Designing a nanobody against an actinomycete DNA-binding protein

The surface this binder covers lies on a DNA-binding protein from Actinomycetes. It is made of helices and neighbouring loops, and mixes hydrophobic side chains with acidic ones.

Target sequence: MDPLLTVEEAADLLHTSVRFVRRLIAERRVEFVKVGRHVRITESALIAFVLAGTVAPITIPKQRRAA

Starting nanobody: QVQLQESGGGLVAAGGSLRLSCAASGNLSKMNALGWYRQAPGKERELVASIFFLTVTNYADSVKGRFTISRDNAKNTVYLAMASLKPEDTAVYYCAATSRLYNKIVPTEESDYDYWGQGTQVTVSS

Co-folded model of the target and the binder:
């Protein structure tokens, strides 16, 4: 089972802004699904994003790239 | 800050069922992981069940197939549904939560959790 998250739900779990999550989608940096006109992110895609971003002693904050 | 309060504990006969609830004072939707721990007299506190994000669950082998963890963000509540209860399930049950983001799928160590409830007693009679 792989729930579909809204952009706001994804932002809550990442502790980021909705704007940041929308940027990830626009830049194709997270896998997403379209349901009609709405964009959704699967829980699996969100987990994969977090795991892929785990890089030892790098100084790139994930939340700040959207700006 | 989140405050957690467990309820639903009590005395139940072996083979019976209980549902524990954990009410959160803060916004549960921002909690990356939620868990239930238990501590029997004279034993170390042990993980019973955890949920990472929305649906990624982990269970102690001793409860697998009998217990179900769930979260209801709309009600700001975490649940532990317990079925087929055994005397060895007798313990104080603690709800735990963290907003920290981990690079592991399921946080399983006590140090992974920042917020803890005060516990609710579950007693299973033979």
């Amino acid at each position: 089972m792989d729930p579909l998250l809204t952009v706001e739900e994804a932002a809550d779990l990442l502790h980021t802004s909705v704007r940041f999550v929308r940027r990830l989608i626009a830049e194709r940096r997270v896998e997403f699904v379209k349901v009609g006109r709405h964009v959704r992110i699967t829980e699996s895609a969100l987990i994969a994003f977090v795991l892929a971003g785990t890089v030892a002693p790098i100084t790139i904050p994930k939340q700040r790239r959207a700006a | 800050q989140v405050q957690l309060q467990e309820s639903g504990g009590g005395l139940v006969a072996a083979g019976g069922s209980l549902r524990l609830s954990c009410a959160a004072s803060g916004n549960l939707s921002k909690m990356n992981a939620l868990g239930w721990y238990r501590q029997a007299p004279g034993k170390e506190r042990e993980l019973v069940a955890s949920i990472f994000f929305l649906t990624v669950t982990n269970y102690a082998d001793s409860v697998k197939g009998r217990f179900t963890i769930s979260r209801d963000n709309a009600k700001n509540t975490v649940y532990l549904a317990m079925a087929s209860l055994k005397p060895e399930d007798t313990a104080v049950y603690y709800c735990a939560a963290t907003s920290r983001l981990y690079n592991k799928i399921v946080p399983t160590e006590e140090s992974d959790y920042d917020y803890w409830g005060q516990g609710t007693q579950v007693t299973v009679s033979s």

Structures and outcomes alike are a model's predictions, not measurements. Residues are numbered sequentially along each chain, without an antibody numbering scheme, and CDR1, CDR2 and CDR3 are the nanobody's binding loops. Every swap is in the binder, and each mutant is compared with the parent, the best design so far. The first parent is the starting nanobody, which the model cannot place confidently on the target.

1. Problem: What does N103→P in CDR3 do? Solution: It is predicted to be neutral, and the parent stays. The proline lies against target T54, whereas the asparagine has no reliable placement. Proline can stiffen a loop, but neither that nor the contact brings a clear gain here.

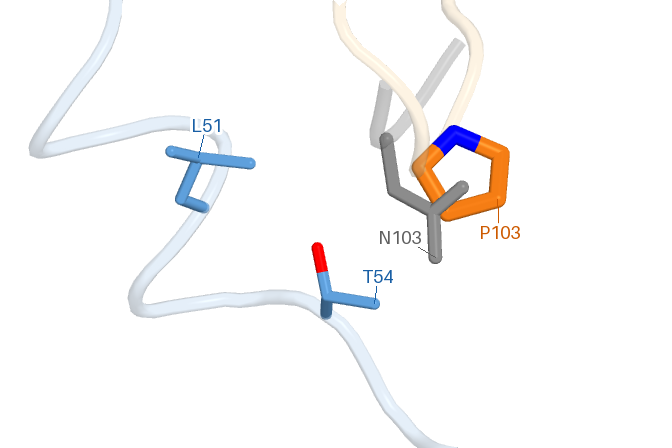
N103→P near target L51 and T54, with the old side chain in gray, the new one in orange and target residues in blue. The close-ups each come from a single predicted structure, whose polar contacts are dashed; a bond that most other predictions lack is treated as absent in the text.

2. Problem: How does N32→T in CDR1 fare? Solution: The modelled interaction is essentially unchanged, so the swap is dropped. Neither version settles on the target, which means this tie says little about what the position needs.

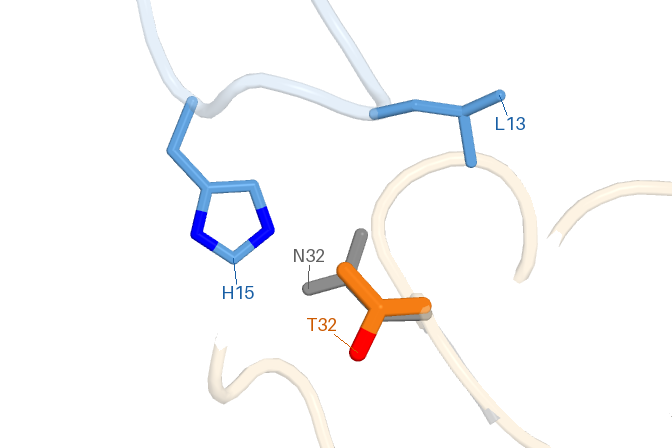
N32→T with target L13 and H15.

3. Problem: What follows from L54→Y in CDR2? Solution: The modelled interaction gets stronger, and this mutant becomes the parent. A definite pose appears, with the tyrosine resting on target L5, E9 and L13 and its backbone hydrogen-bonding to target E43. A broad ring with a polar tip plausibly suits this spot, where leucines border an acid.

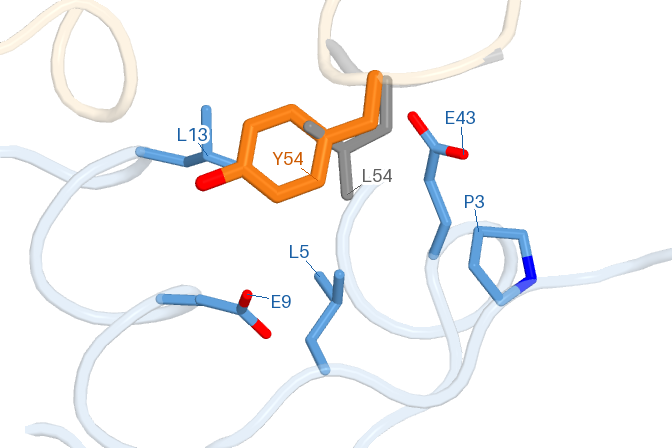
L54→Y with target P3, L5, E9, L13 and E43.

4. Problem: What happens when N32→T is paired with F53→G in CDR2? Solution: The pair is predicted to be deleterious and is discarded. In the parent, binder N32 hydrogen-bonds to target H15 and the backbone of target L13, while binder F53 nestles against target L13, E43, L46 and I47. The mutant has no dependable pose. Glycine removes the whole ring and threonine shortens the polar reach, so either could be responsible.

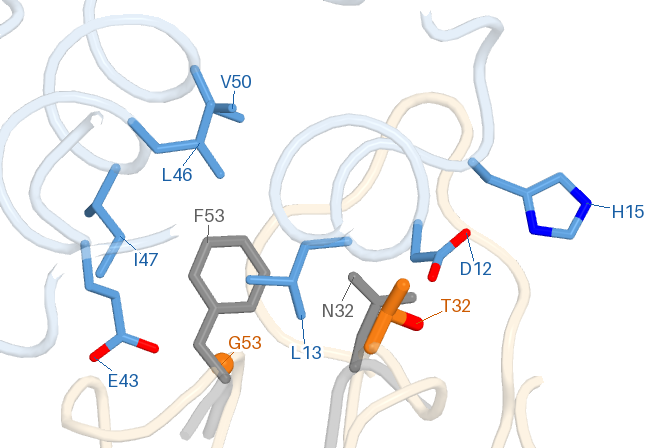
F53→G and N32→T with target D12, L13, H15, E43, L46 and I47.

5. Problem: How do K30→R in CDR1 and T55→S in CDR2 work together? Solution: They are predicted to be beneficial, and both carry forward. The lysine already touches target D12 and bonds through its backbone to target H15. Arginine keeps these contacts, adding a salt bridge to D12 and further packing and hydrogen bonding with H15. Serine, like threonine, touches target P3 and hydrogen-bonds to target E43, though it no longer packs on E43. The salt bridge is a tempting explanation, but neither swap is tested alone.

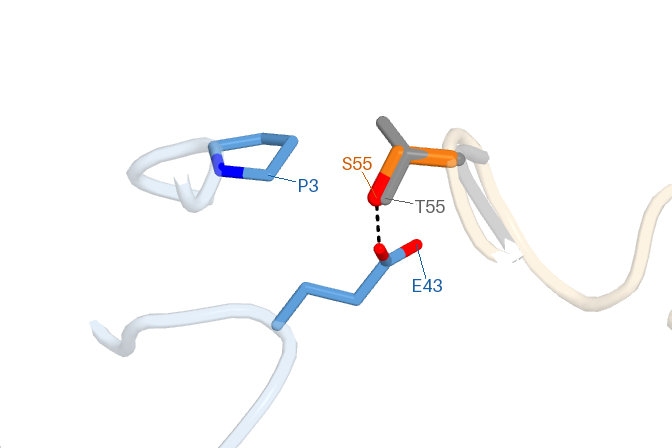
T55→S with target P3 and E43.

6. Problem: What comes of Y54→L together with L101→I in CDR3? Solution: The modelled interaction gets much weaker, and the parent stands. The tyrosine had covered target L5, E9 and L13, and binder L101 had leaned on target L14 and V50; now no clear pose remains. Undoing the helpful tyrosine probably contributes, although isoleucine, which branches nearer the backbone, may also fit poorly.

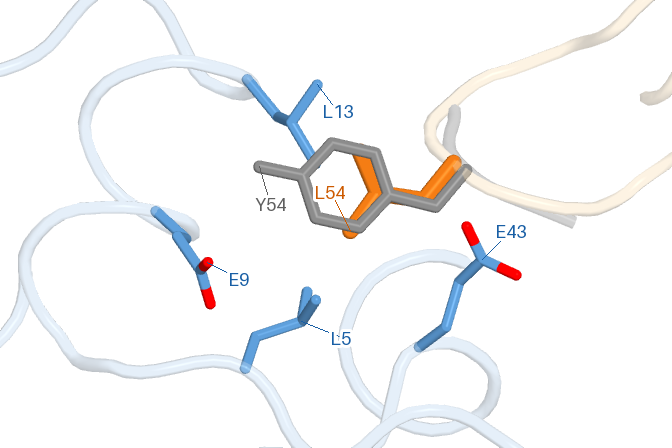
Y54→L, laid onto the earlier design's pose, with target L5, E9, L13 and E43.

7. Problem: What is the effect of F53→S alone? Solution: It is predicted to be strongly deleterious and is not kept. The ring's contacts with target L13, E43, L46 and I47 give way to an uncertain placement. This single swap shows how much the model depends on the phenylalanine, presumably because a small polar side chain cannot cover that mostly hydrophobic patch.

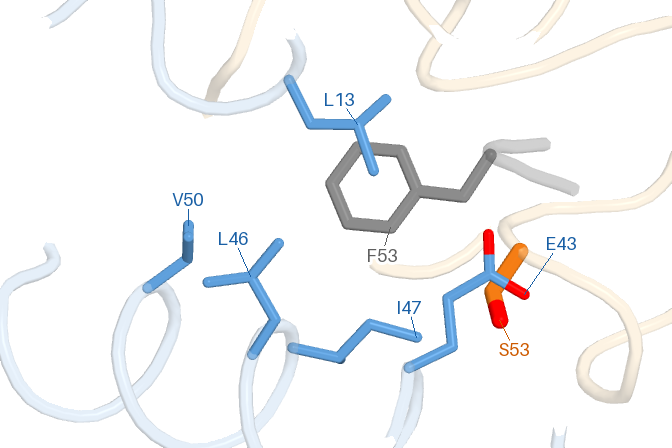
F53→S with target L13, E43, L46, I47 and V50.

8. Problem: Where do R30→N and F53→W lead? Solution: To a weaker modelled interaction, so the parent remains. The model no longer settles on a pose, leaving neither the arginine's links to target D12 and H15 nor the phenylalanine's hydrophobic seat. Asparagine lacks the charge for a salt bridge and tryptophan may be too bulky, but their effects cannot be separated.

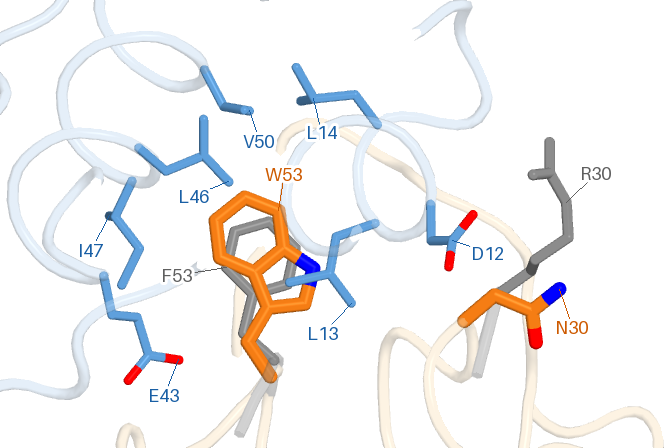
F53→W and R30→N with target D12, L13, E43, L46 and I47.

9. Problem: What does P107→Y in CDR3 bring? Solution: The modelled interaction gets stronger, making this the new parent. Neither residue is in lasting contact with the target, so the contacts do not explain the gain. A change in the loop's own shape is one possibility.

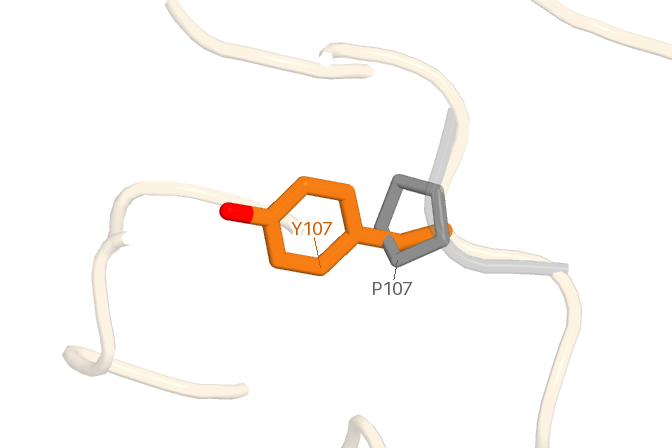
P107→Y, with no target residue close enough to be drawn.

10. Problem: How does the design respond to R30→S with Y54→L? Solution: The combination is predicted to be deleterious and is set aside. Serine keeps the backbone bond to target H15 but gives up the packing and salt bridge with target D12. Leucine still touches target P3 and L5 and bonds through its backbone to target E43, yet it misses target L13. The backbone bonds survive, which suggests that the cost lies in what the shorter side chains fail to reach.

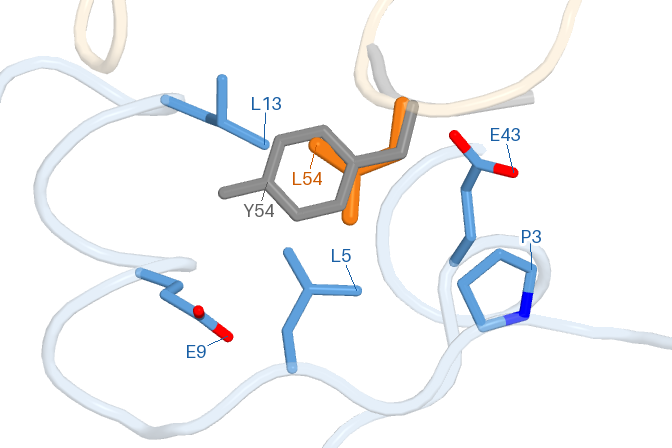
Y54→L with target P3, L5, E9, L13 and E43.

11. Problem: What results from N32→H along with Y102→L in CDR3? Solution: The modelled interaction gets weaker, and neither swap is retained. Histidine only grazes target L13, where asparagine had hydrogen-bonded to that residue's backbone and to target H15. Binder S99 also loses its backbone bond to H15. Position 102 merely brushes target V50 either way, so the disturbed bonding around H15 is the likelier, though unproven, cause.

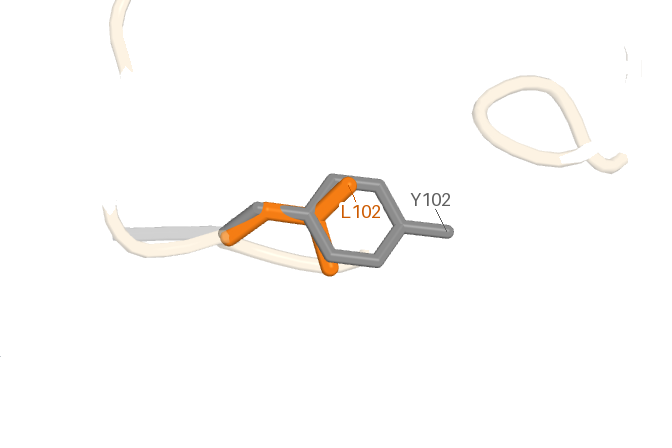
Y102→L, with no target residue close enough to be drawn.

12. Problem: How do F53→E and L101→I fare? Solution: They are predicted to be highly deleterious, leaving the parent in place. With no credible pose, both the phenylalanine's packing and the leucine's contacts with target L14 and V50 vanish. Glutamate would put a negative charge among hydrophobic residues and beside target E43, which could be enough. The isoleucine again has a suspect partner, so its own effect is unknown.

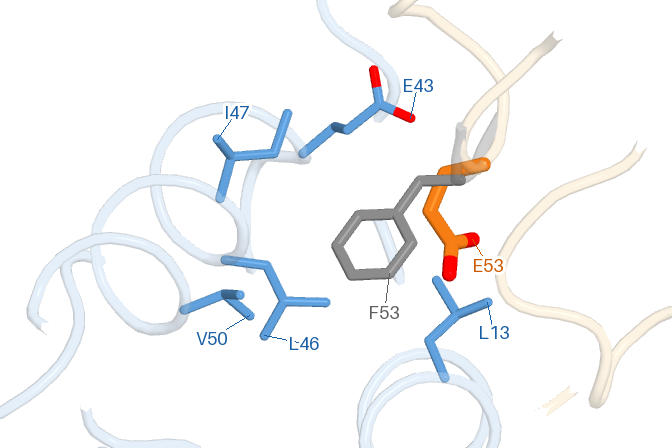
F53→E, laid onto the earlier design's pose, with target L13, E43, L46, I47 and V50.

13. Problem: What do S29→H and R30→N do in CDR1? Solution: The modelled interaction weakens, and the parent is kept. Histidine hydrogen-bonds to target D12, as serine does. Asparagine touches target D12 and H15 but lacks the arginine's salt bridge and backbone bond. This points toward position 30, where simply touching the target seems a poor substitute for pairing with its charge.

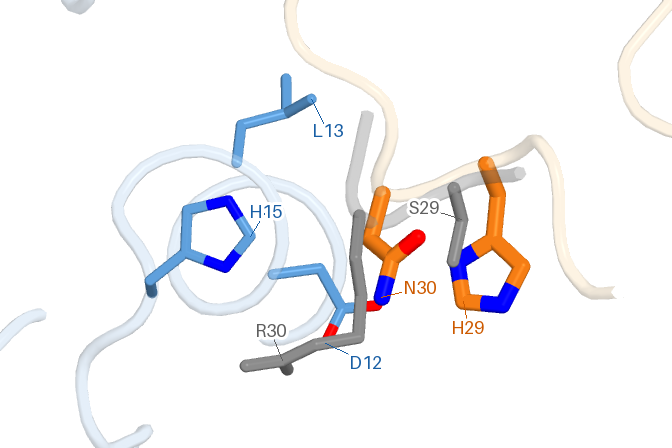
R30→N and S29→H with target D12, L13 and H15.

14. Problem: What happens with R30→K plus F52→R in CDR2? Solution: The modelled interaction becomes far weaker, so both are rejected. The parent's salt bridge to target D12 and the packing of binder F52 on target I47 disappear along with any reliable pose. Lysine at 30 allowed a pose earlier, so suspicion falls mainly on placing a charged arginine against the hydrophobic I47.

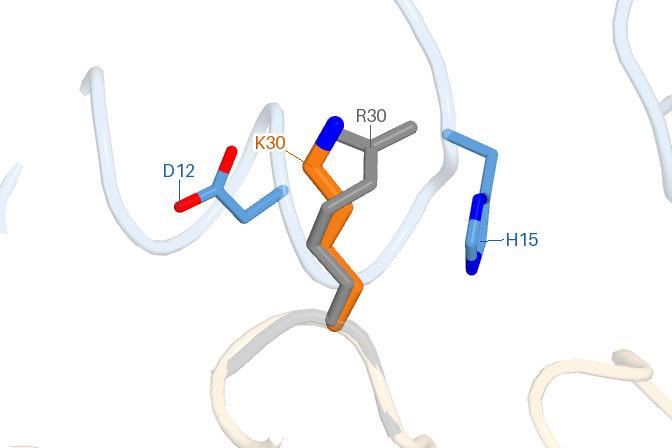
R30→K with target D12 and H15.

15. Problem: What is the result of N103→P with K104→R in CDR3? Solution: The pair is predicted to be beneficial and gives a new parent. Position 103 trades the asparagine's contact with target L51 for the proline's with target T54, while position 104 only skims L51 before and after. Elsewhere, binder S29 now packs against target D12, and binder N32 loses its bond to the backbone of target L13. Proline was neutral in the first mutant; it may help once the rest is anchored, or the arginine may contribute.

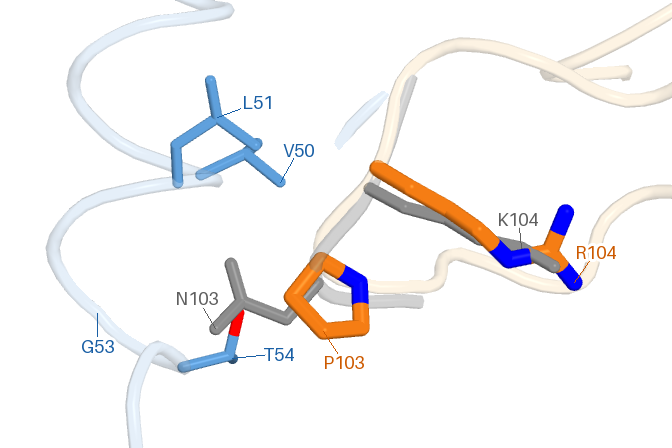
N103→P and K104→R with target V50, L51, G53 and T54.

16. Problem: What does Y54→K do? Solution: It is predicted to be severely deleterious, and the parent stays. Lysine forms a salt bridge with target E9 and preserves the backbone bond to target E43. However, the tyrosine's packing on target P3, L5, E9 and L13 is gone, as is that of binder S29 on target D12. A charge pair apparently cannot replace the ring's broad coverage.

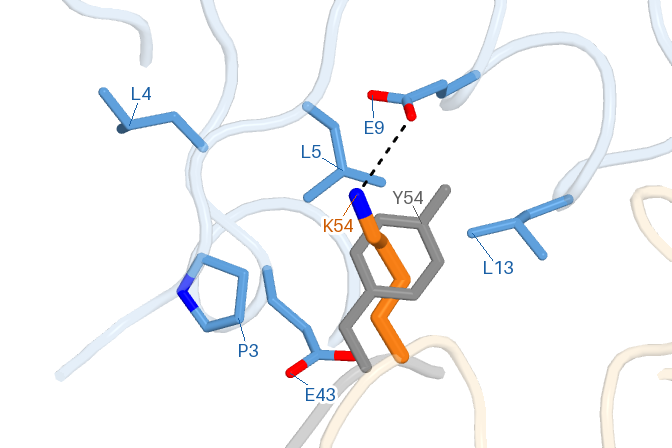
Y54→K with target P3, L5, E9, L13 and E43.

The best design overall is mutant 15, carrying K30→R, L54→Y, T55→S, N103→P, K104→R and P107→Y. Its modelled interaction is far stronger than that of the start, and its interface is predicted with confidence.

Final nanobody: QVQLQESGGGLVAAGGSLRLSCAASGNLSRMNALGWYRQAPGKERELVASIFFYSVTNYADSVKGRFTISRDNAKNTVYLAMASLKPEDTAVYYCAATSRLYPRIVYTEESDYDYWGQGTQVTVSS

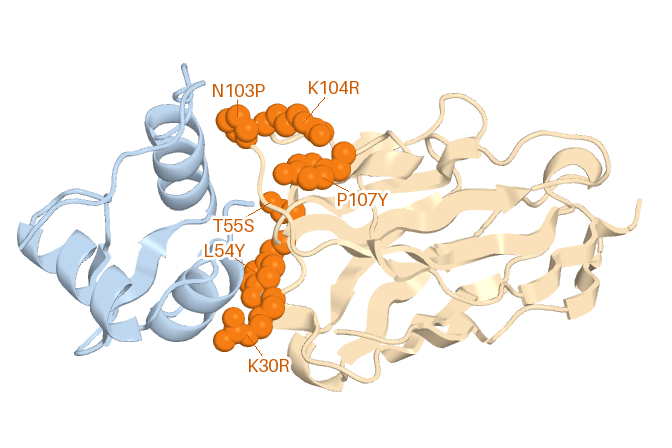
The whole final complex, with the target in pale blue, the binder in pale orange and side chains that differ from the start as orange spheres.

The predictions favor an aromatic core in CDR2: binder F52 on target I47, binder F53 on target L13, E43, L46 and I47, and binder Y54 across target P3, L5, E9 and L13. The evidence is firmest at 53 and 54, where single swaps were tested. Beside them, a small hydroxyl side chain at binder 55 hydrogen-bonds to target E43.

In CDR1 they favor polar partners: arginine at 30 and serine at 29 for target D12, and asparagine at 32 for target H15, which also bonds to the backbones of binder R30 and S99. In CDR3, the hydrophobic L101 covers target L14 and V50, and P103 meets target T54. Binder Y107 is favored without any steady contact.

The predictions argue against small or charged side chains in the aromatic core, even when a salt bridge is on offer. Less certainly, since these changes came in pairs, they also discourage tryptophan at 53, removing the positive charge at 30 and replacing the asparagine at 32.